Designing a minibinder for ATG12

The target is the ubiquitin-like protein ATG12 from Caenorhabditis.

Target sequence: MTLPKSTKATPKIPTKTVTLRLKSTTTEIIIRNKEYEVKETDTVAMFLKRIHKEYSLKSDQSLFMYIDGSFSPALDVTFETLAKNYAVRTTGKDIIEFLCNLTPSKG

Starting minibinder: QSILEFFKKNKKNNRRALRQAANYVIYELEDLVRRHHHSHHRRRIAEFEIRLIRKYFRRKIKKGKITIKKLRFIFEQTRKSIRRVLHQ

A model of the two together, with the target as the first chain:
């Protein structure tokens, strides 16, 4: 009978994060938190779901995010993929800037 | 000819090649919108997205800050976004 000499818990490996910097140029919703951290493994869809809940967006509202004011990434894209192609590196961290716009469905 | 065949054959990053690719991408996305007769609201969103990438391509090609691979990636992402917008 051998007693374990160490704990069985494996140290949690930190997941690398990406910083998202959100800007709004129109007035329909004001983004209160301008920076968010996301895991590289998170998808755009997961982040939008988080924002939808945080701002209590209605089901007929859609938040659109445009990288560097240019294109809207697909919902299944990971932030790892986006960071490799579009991050601005400042002081050793990856930052992706998004232009955000709320496009309400009319009733 | 398909735009996928175009990207398979065109790998150069000089301005002429990049402008040709950008023009083809814009044409394909505009054609996608024309073929889908959906609500005026959804069409306006899709057209706005095309205007954004047209301006982005023009600027980045002028500055020499885009490659054919990045141009293709933006096309693929924008096509998915437009299809989602038009189809719900």

All the structures and binding effects described here come from computer prediction, not from laboratory measurement.

1. With the replacements T78S and R84Y in the binder's fourth helix, predicted affinity is higher than for the starting design. Y84 rests on target L75 as the arginine did, and an aromatic ring may be a better partner for that leucine. S78 only grazes the target, while binder F73, Q77 and S81 gain contacts with target N85, V77 and S72, respectively. Neither replacement can claim the gain alone, and both go into the template, the design on which later mutants are built.

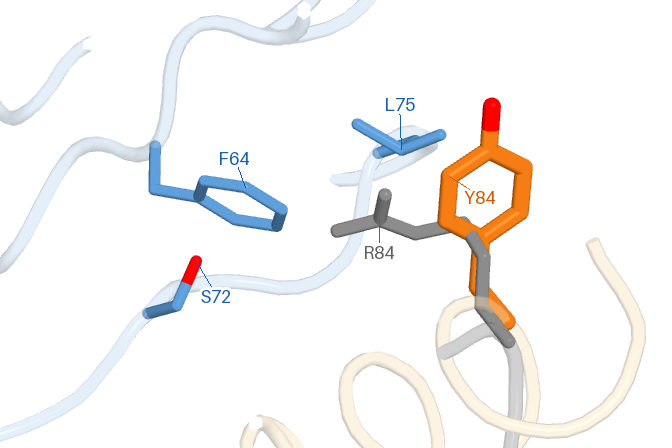
R84Y near target F64, S72 and L75, with the old side chain in gray, the new one in orange and target residues in blue. Dashes in these pictures mark polar contacts in a single prediction; some don't hold up in repeat predictions, and the text doesn't count them.

2. If E49Y is made in the third helix, the template is expected to remain the far better binder. The glutamate lies against target Y66, and the tyrosine reaches F64 and S72 as well. Across the interface, however, binder F73 loses touch with target F71. The bulky ring may wedge in at the expense of the neighboring helix's fit.

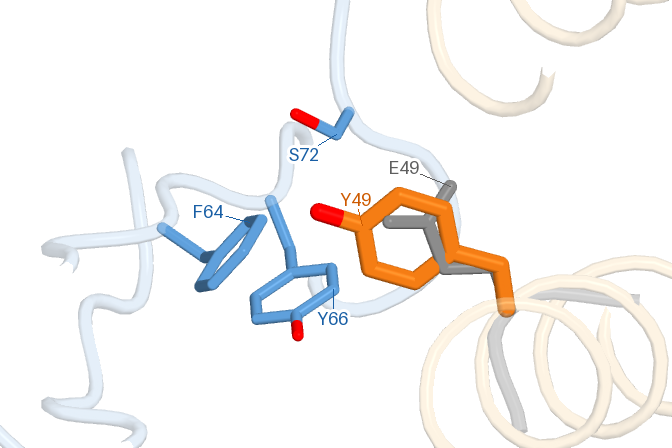
E49Y with target F64, Y66 and S72.

3. Under F48Y and Q77E, predicted binding is impaired. Binder position 48 keeps its contact with target Y66. Position 77 stays on target F71 but gives up V77 and a hydrogen bond to the backbone of A74, plausibly because glutamate lacks glutamine's amide donor. Despite some new contacts elsewhere, binder F73 also loses target L82, and binder K80 loses its salt bridge to target D76. Neither replacement is kept.

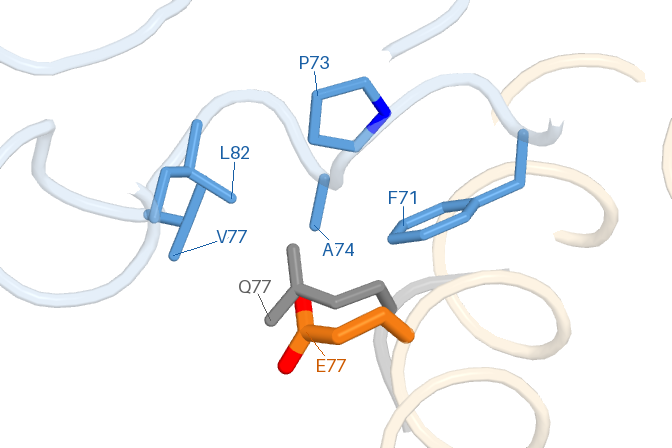
Q77E with target F71, P73, A74, V77 and L82.

4. The mutant carrying F73M and S81V appears, in the prediction, to have far lower affinity than the template. It has no reliable bound position, so only the old contacts offer clues. Binder F73 nestles among target F71, T81, L82, N85 and Y86, while binder S81 sits against target S72. Methionine may fill that hollow poorly, or valine may crowd the target's loop.

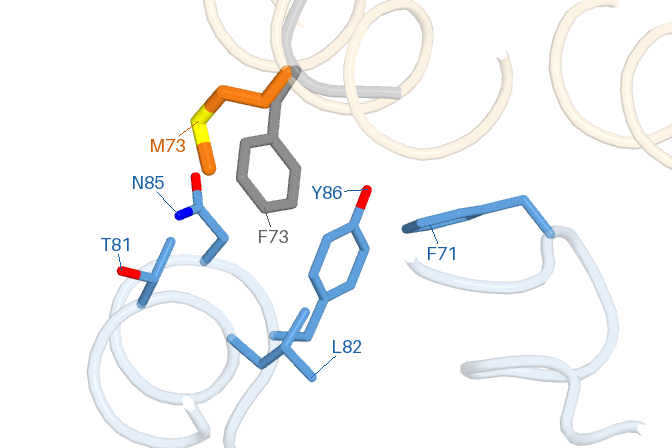
F73M laid onto the earlier design's pose, with target F71, T81, L82, N85 and Y86.

5. Should S78Y and Y84V go ahead, the template is predicted to bind far better, and the mutant cannot be placed with confidence. The binder's small S78 only brushes target F71 and S72, so there may be no room for a tyrosine. Valine at 84 could also be too short to cover target L75.

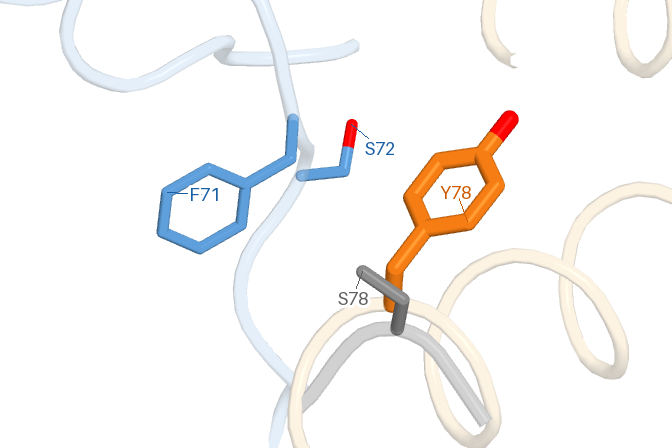
S78Y with target F71 and S72.

6. Modelled binding under I74N and Y84I is severely impaired, again with no dependable pose. In the template, binder I74 lies against the rings of target F71 and Y86, a setting that probably suits a polar asparagine poorly. This is also another setback involving a β-branched residue in place of binder Y84, though neither was tested alone.

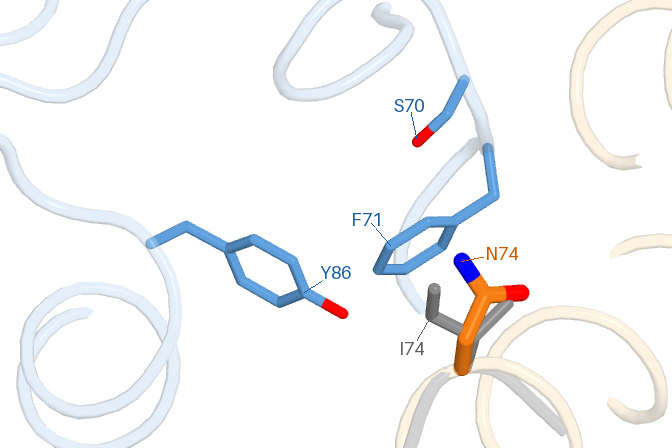
I74N with target S70, F71 and Y86.

7. With E49V and Q88L, computed affinity falls far below the template's. Binder V49 only skims target Y66 and S70, and the binder's last residue loses its faint contact with target S62 and S105. Binder H41 drops its hydrogen bond to the backbone of target P104, and binder F73 again parts from target F71. Valine may be too short for position 49, although Q88L could share the blame.

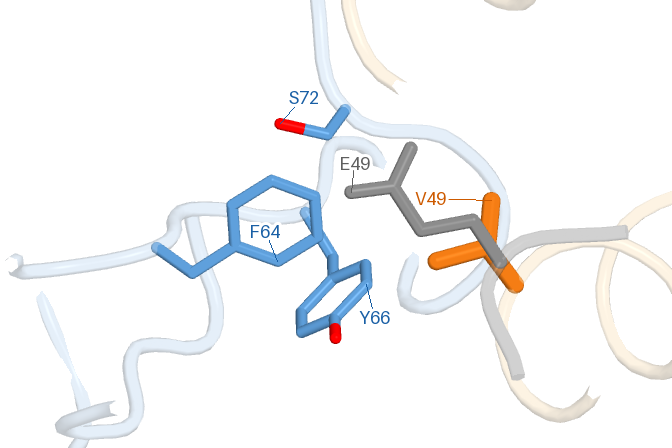
E49V with target F64, Y66 and S72.

8. If Y56H is introduced, the template is predicted to be outperformed. Both rings rest on target S70, but with histidine present, binder I53 gains a backbone-to-backbone hydrogen bond to that serine. The smaller ring may let the third helix settle closer to the target's loop. This mutant becomes the template.

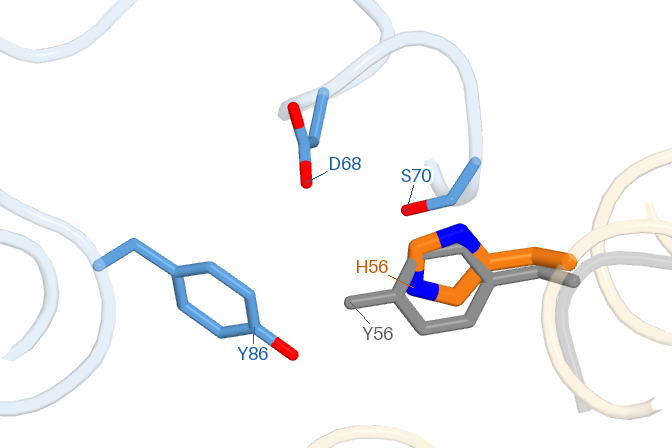
Y56H with target D68, S70 and Y86.

9. Under I74T, binding is predicted to suffer. The threonine keeps the contact with target F71 and adds a hydrogen bond to target Y86, but binder K70 loses its own bond to the backbone of target N85. As with asparagine, a polar group seems a poor exchange for isoleucine's hydrophobic bulk, so I74 stays.

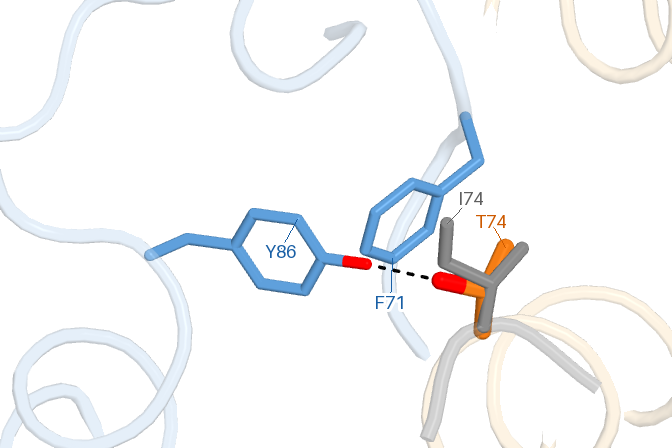
I74T with target F71 and Y86.

10. The combination of E49M and K70E has higher predicted affinity than the template. Binder M49 lies on target Y66, offering the ring a flexible, nonpolar chain in place of a charge. Binder E70 hydrogen-bonds to target Y86, whereas the lysine bonded to the backbone of N85. Binder H41 gains target S105, though the backbone bond from binder I53 disappears. Both replacements enter the template.

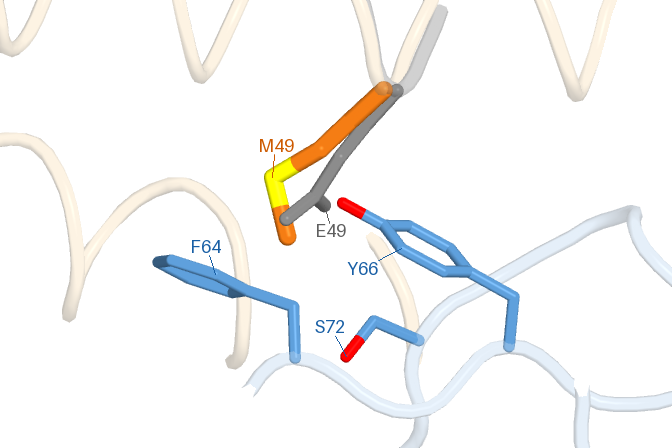
E49M with target F64, Y66 and S72.

11. If F73L and K80R are adopted, the template is expected to be much the stronger binder. No convincing complex emerges. Leucine is hydrophobic, but may lack the broad, flat face with which binder F73 spans target F71 and the helix from T81 to Y86. Arginine could in principle preserve binder K80's salt bridge to target D76, so suspicion leans toward F73L.

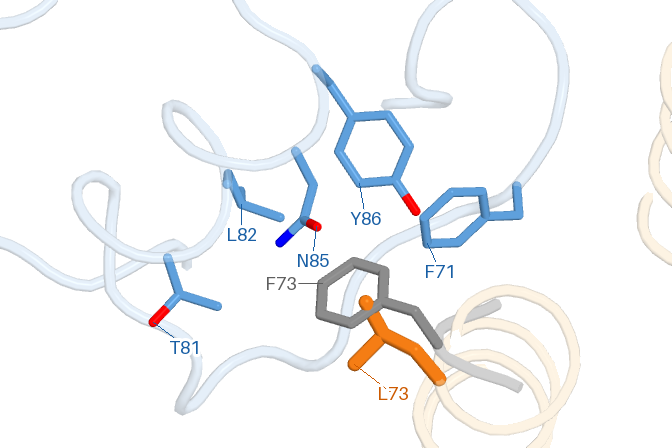
F73L with target F71, T81, L82, N85 and Y86.

12. Predicted binding under E70K is essentially preserved. The restored lysine still leans on target Y86 and moves its hydrogen bond back to the backbone of target N85. Since either charge serves, the gain in mutant 10 most likely comes from M49. The template keeps E70.

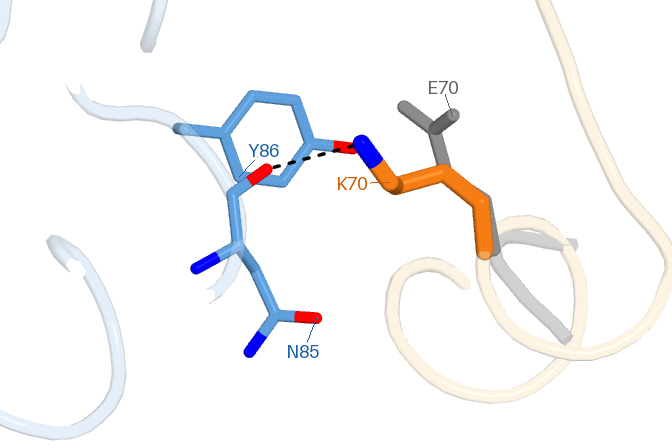
E70K with target N85 and Y86.

13. With Q77V and Q88L, modelled affinity is far lower than the template's, and the bound position becomes uncertain. Binder Q77 touches target F71 and V77 and hydrogen-bonds to the backbone of A74. Valine has neither its reach nor its amide, which probably matters more than binder Q88's slight contact with target S62. Still, Q88L is present in mutant 7 too and cannot be cleared.

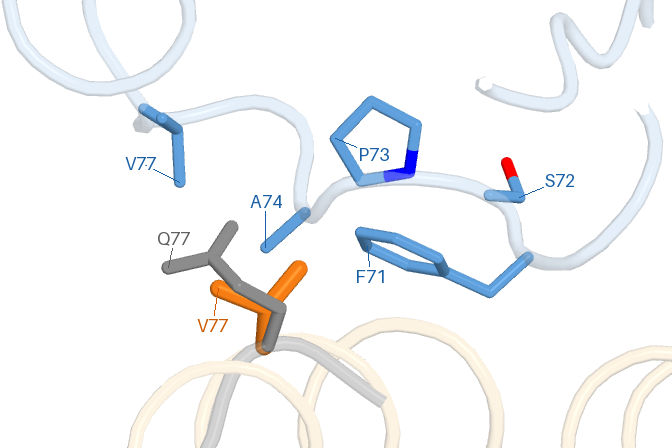
Q77V with target F71, S72, P73, A74 and V77.

14. If A21G and R42N go ahead, the template is predicted to be roughly matched. Position 21, in the binder's second helix, has no lasting contact with the target before or after. Binder R42 has none either, and its replacement only grazes target S105. Both seem peripheral, and the template is unchanged.

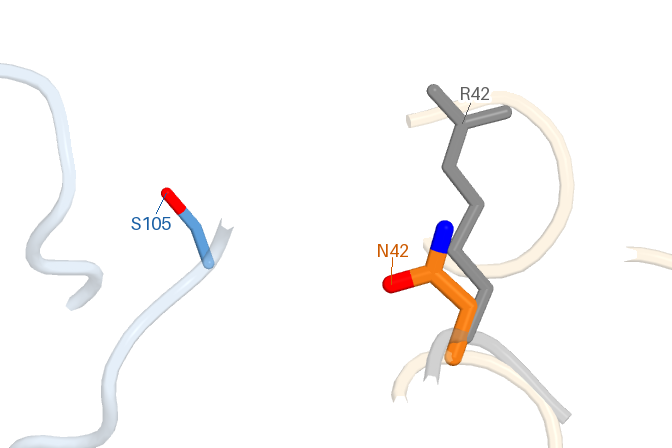
R42N with target S105.

15. Under F73D, predicted binding is drastically impaired, with no trustworthy pose. A short, charged side chain replaces the binder's ring in the largely hydrophobic hollow around target F71, L82 and Y86, where it would be costly to bury. This single replacement shows that position 73 matters in its own right, and the template keeps its phenylalanine.

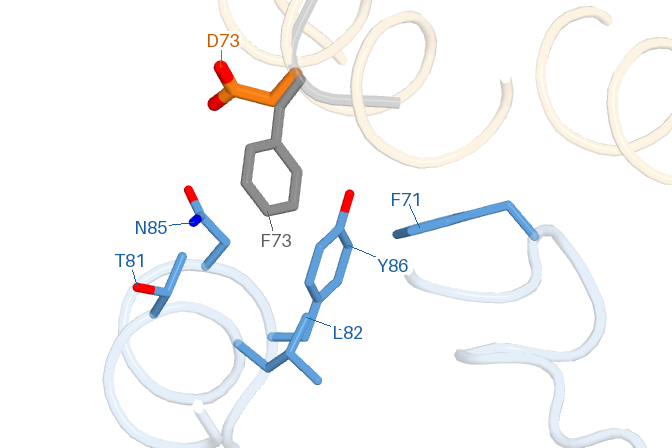
F73D laid onto the earlier design's pose, with target F71, T81, L82, N85 and Y86.

16. The mutant with M49Q and E70R has about the same computed affinity as the template. Binder Q49 lies on target Y66 and hydrogen-bonds to it, while binder R70 bonds to the backbone of target N85, as lysine does. Binder H56 gains target D68, and binder F48 loses target Y66. Position 49 thus seems content with a long, uncharged chain even when it is polar. The template stays.

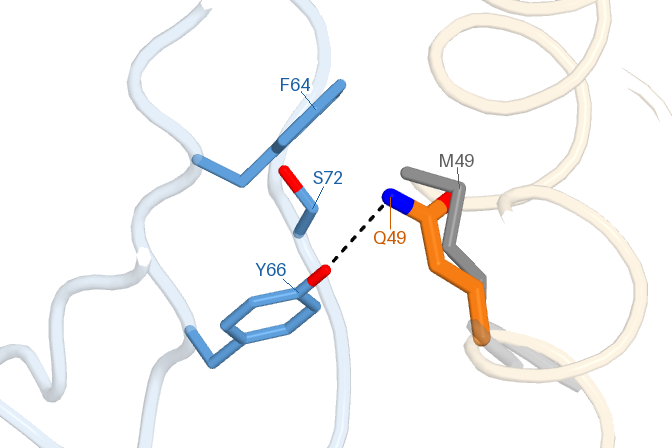
M49Q with target F64, Y66 and S72.

17. If A17I and E70R are made, the mutant is expected to bind about as well as the template. Binder position 17 makes no steady contact with the target as either residue. Binder R70 again rests on target Y86 and swaps glutamate's hydrogen bond for one to the backbone of target N85, an apparently even trade. Neither replacement is carried forward.

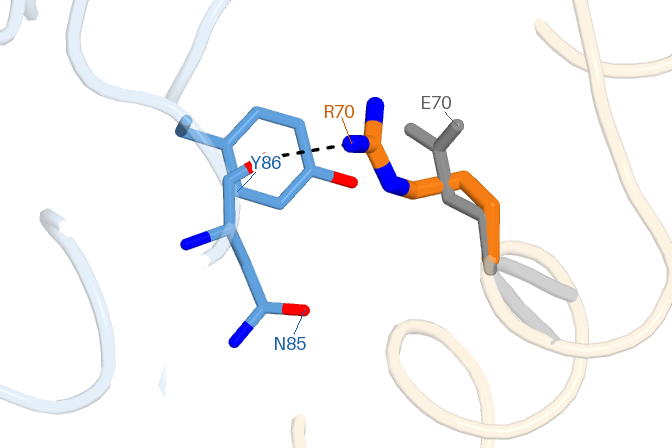
E70R with target N85 and Y86.

The best design overall is mutant 10, which carries E49M, Y56H, K70E, T78S and R84Y. It is predicted to bind far better than the starting design, with a confidently modelled interface.

Final sequence: QSILEFFKKNKKNNRRALRQAANYVIYELEDLVRRHHHSHHRRRIAEFMIRLIRKHFRRKIKKGKITIKELRFIFEQSRKSIRYVLHQ

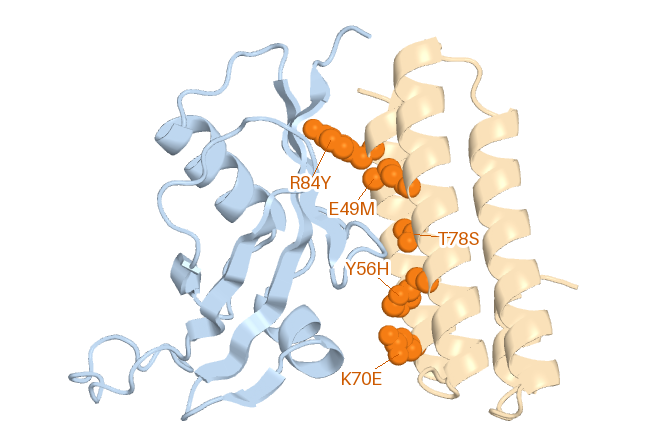
The final complex, with the target in pale blue, the binder in pale orange and the side chains that differ from the start as orange spheres.

The predictions favor a binder whose third and fourth helices meet the target around its F71 loop. In the fourth helix, they favor phenylalanine at 73 to bridge that loop and the target's helix, hydrophobic isoleucine at 74 against target F71, and glutamine at 77 to bond to the backbone of target A74. Small serines at binder 78 and 81 and a tyrosine at 84, over target L75, are also preferred, though the evidence comes only from paired replacements. Binder K80 adds a salt bridge to target D76, while binder position 70 accepts glutamate, lysine or arginine.

In the third helix, the predictions favor a long, unbranched, uncharged residue at 49, methionine or glutamine, against target Y66, and histidine over tyrosine at 56 beside target S70. Binder I45 and V85 cover target F64, F48 and L52 meet target Y66, I53 meets target F71, and H41 holds the target's tail, although none of these is tested alone.

The clearest things to avoid, by these predictions, are aspartate at binder position 73, tyrosine at 49 and polar residues at 74. Paired replacements also warn against other non-aromatic residues at 73, valine at 49, the loss of the amide at 77, added bulk at 78 or 81, and β-branched residues at 84. An extra contact or hydrogen bond is not enough to improve predicted binding, and may come at the cost of the fit around it.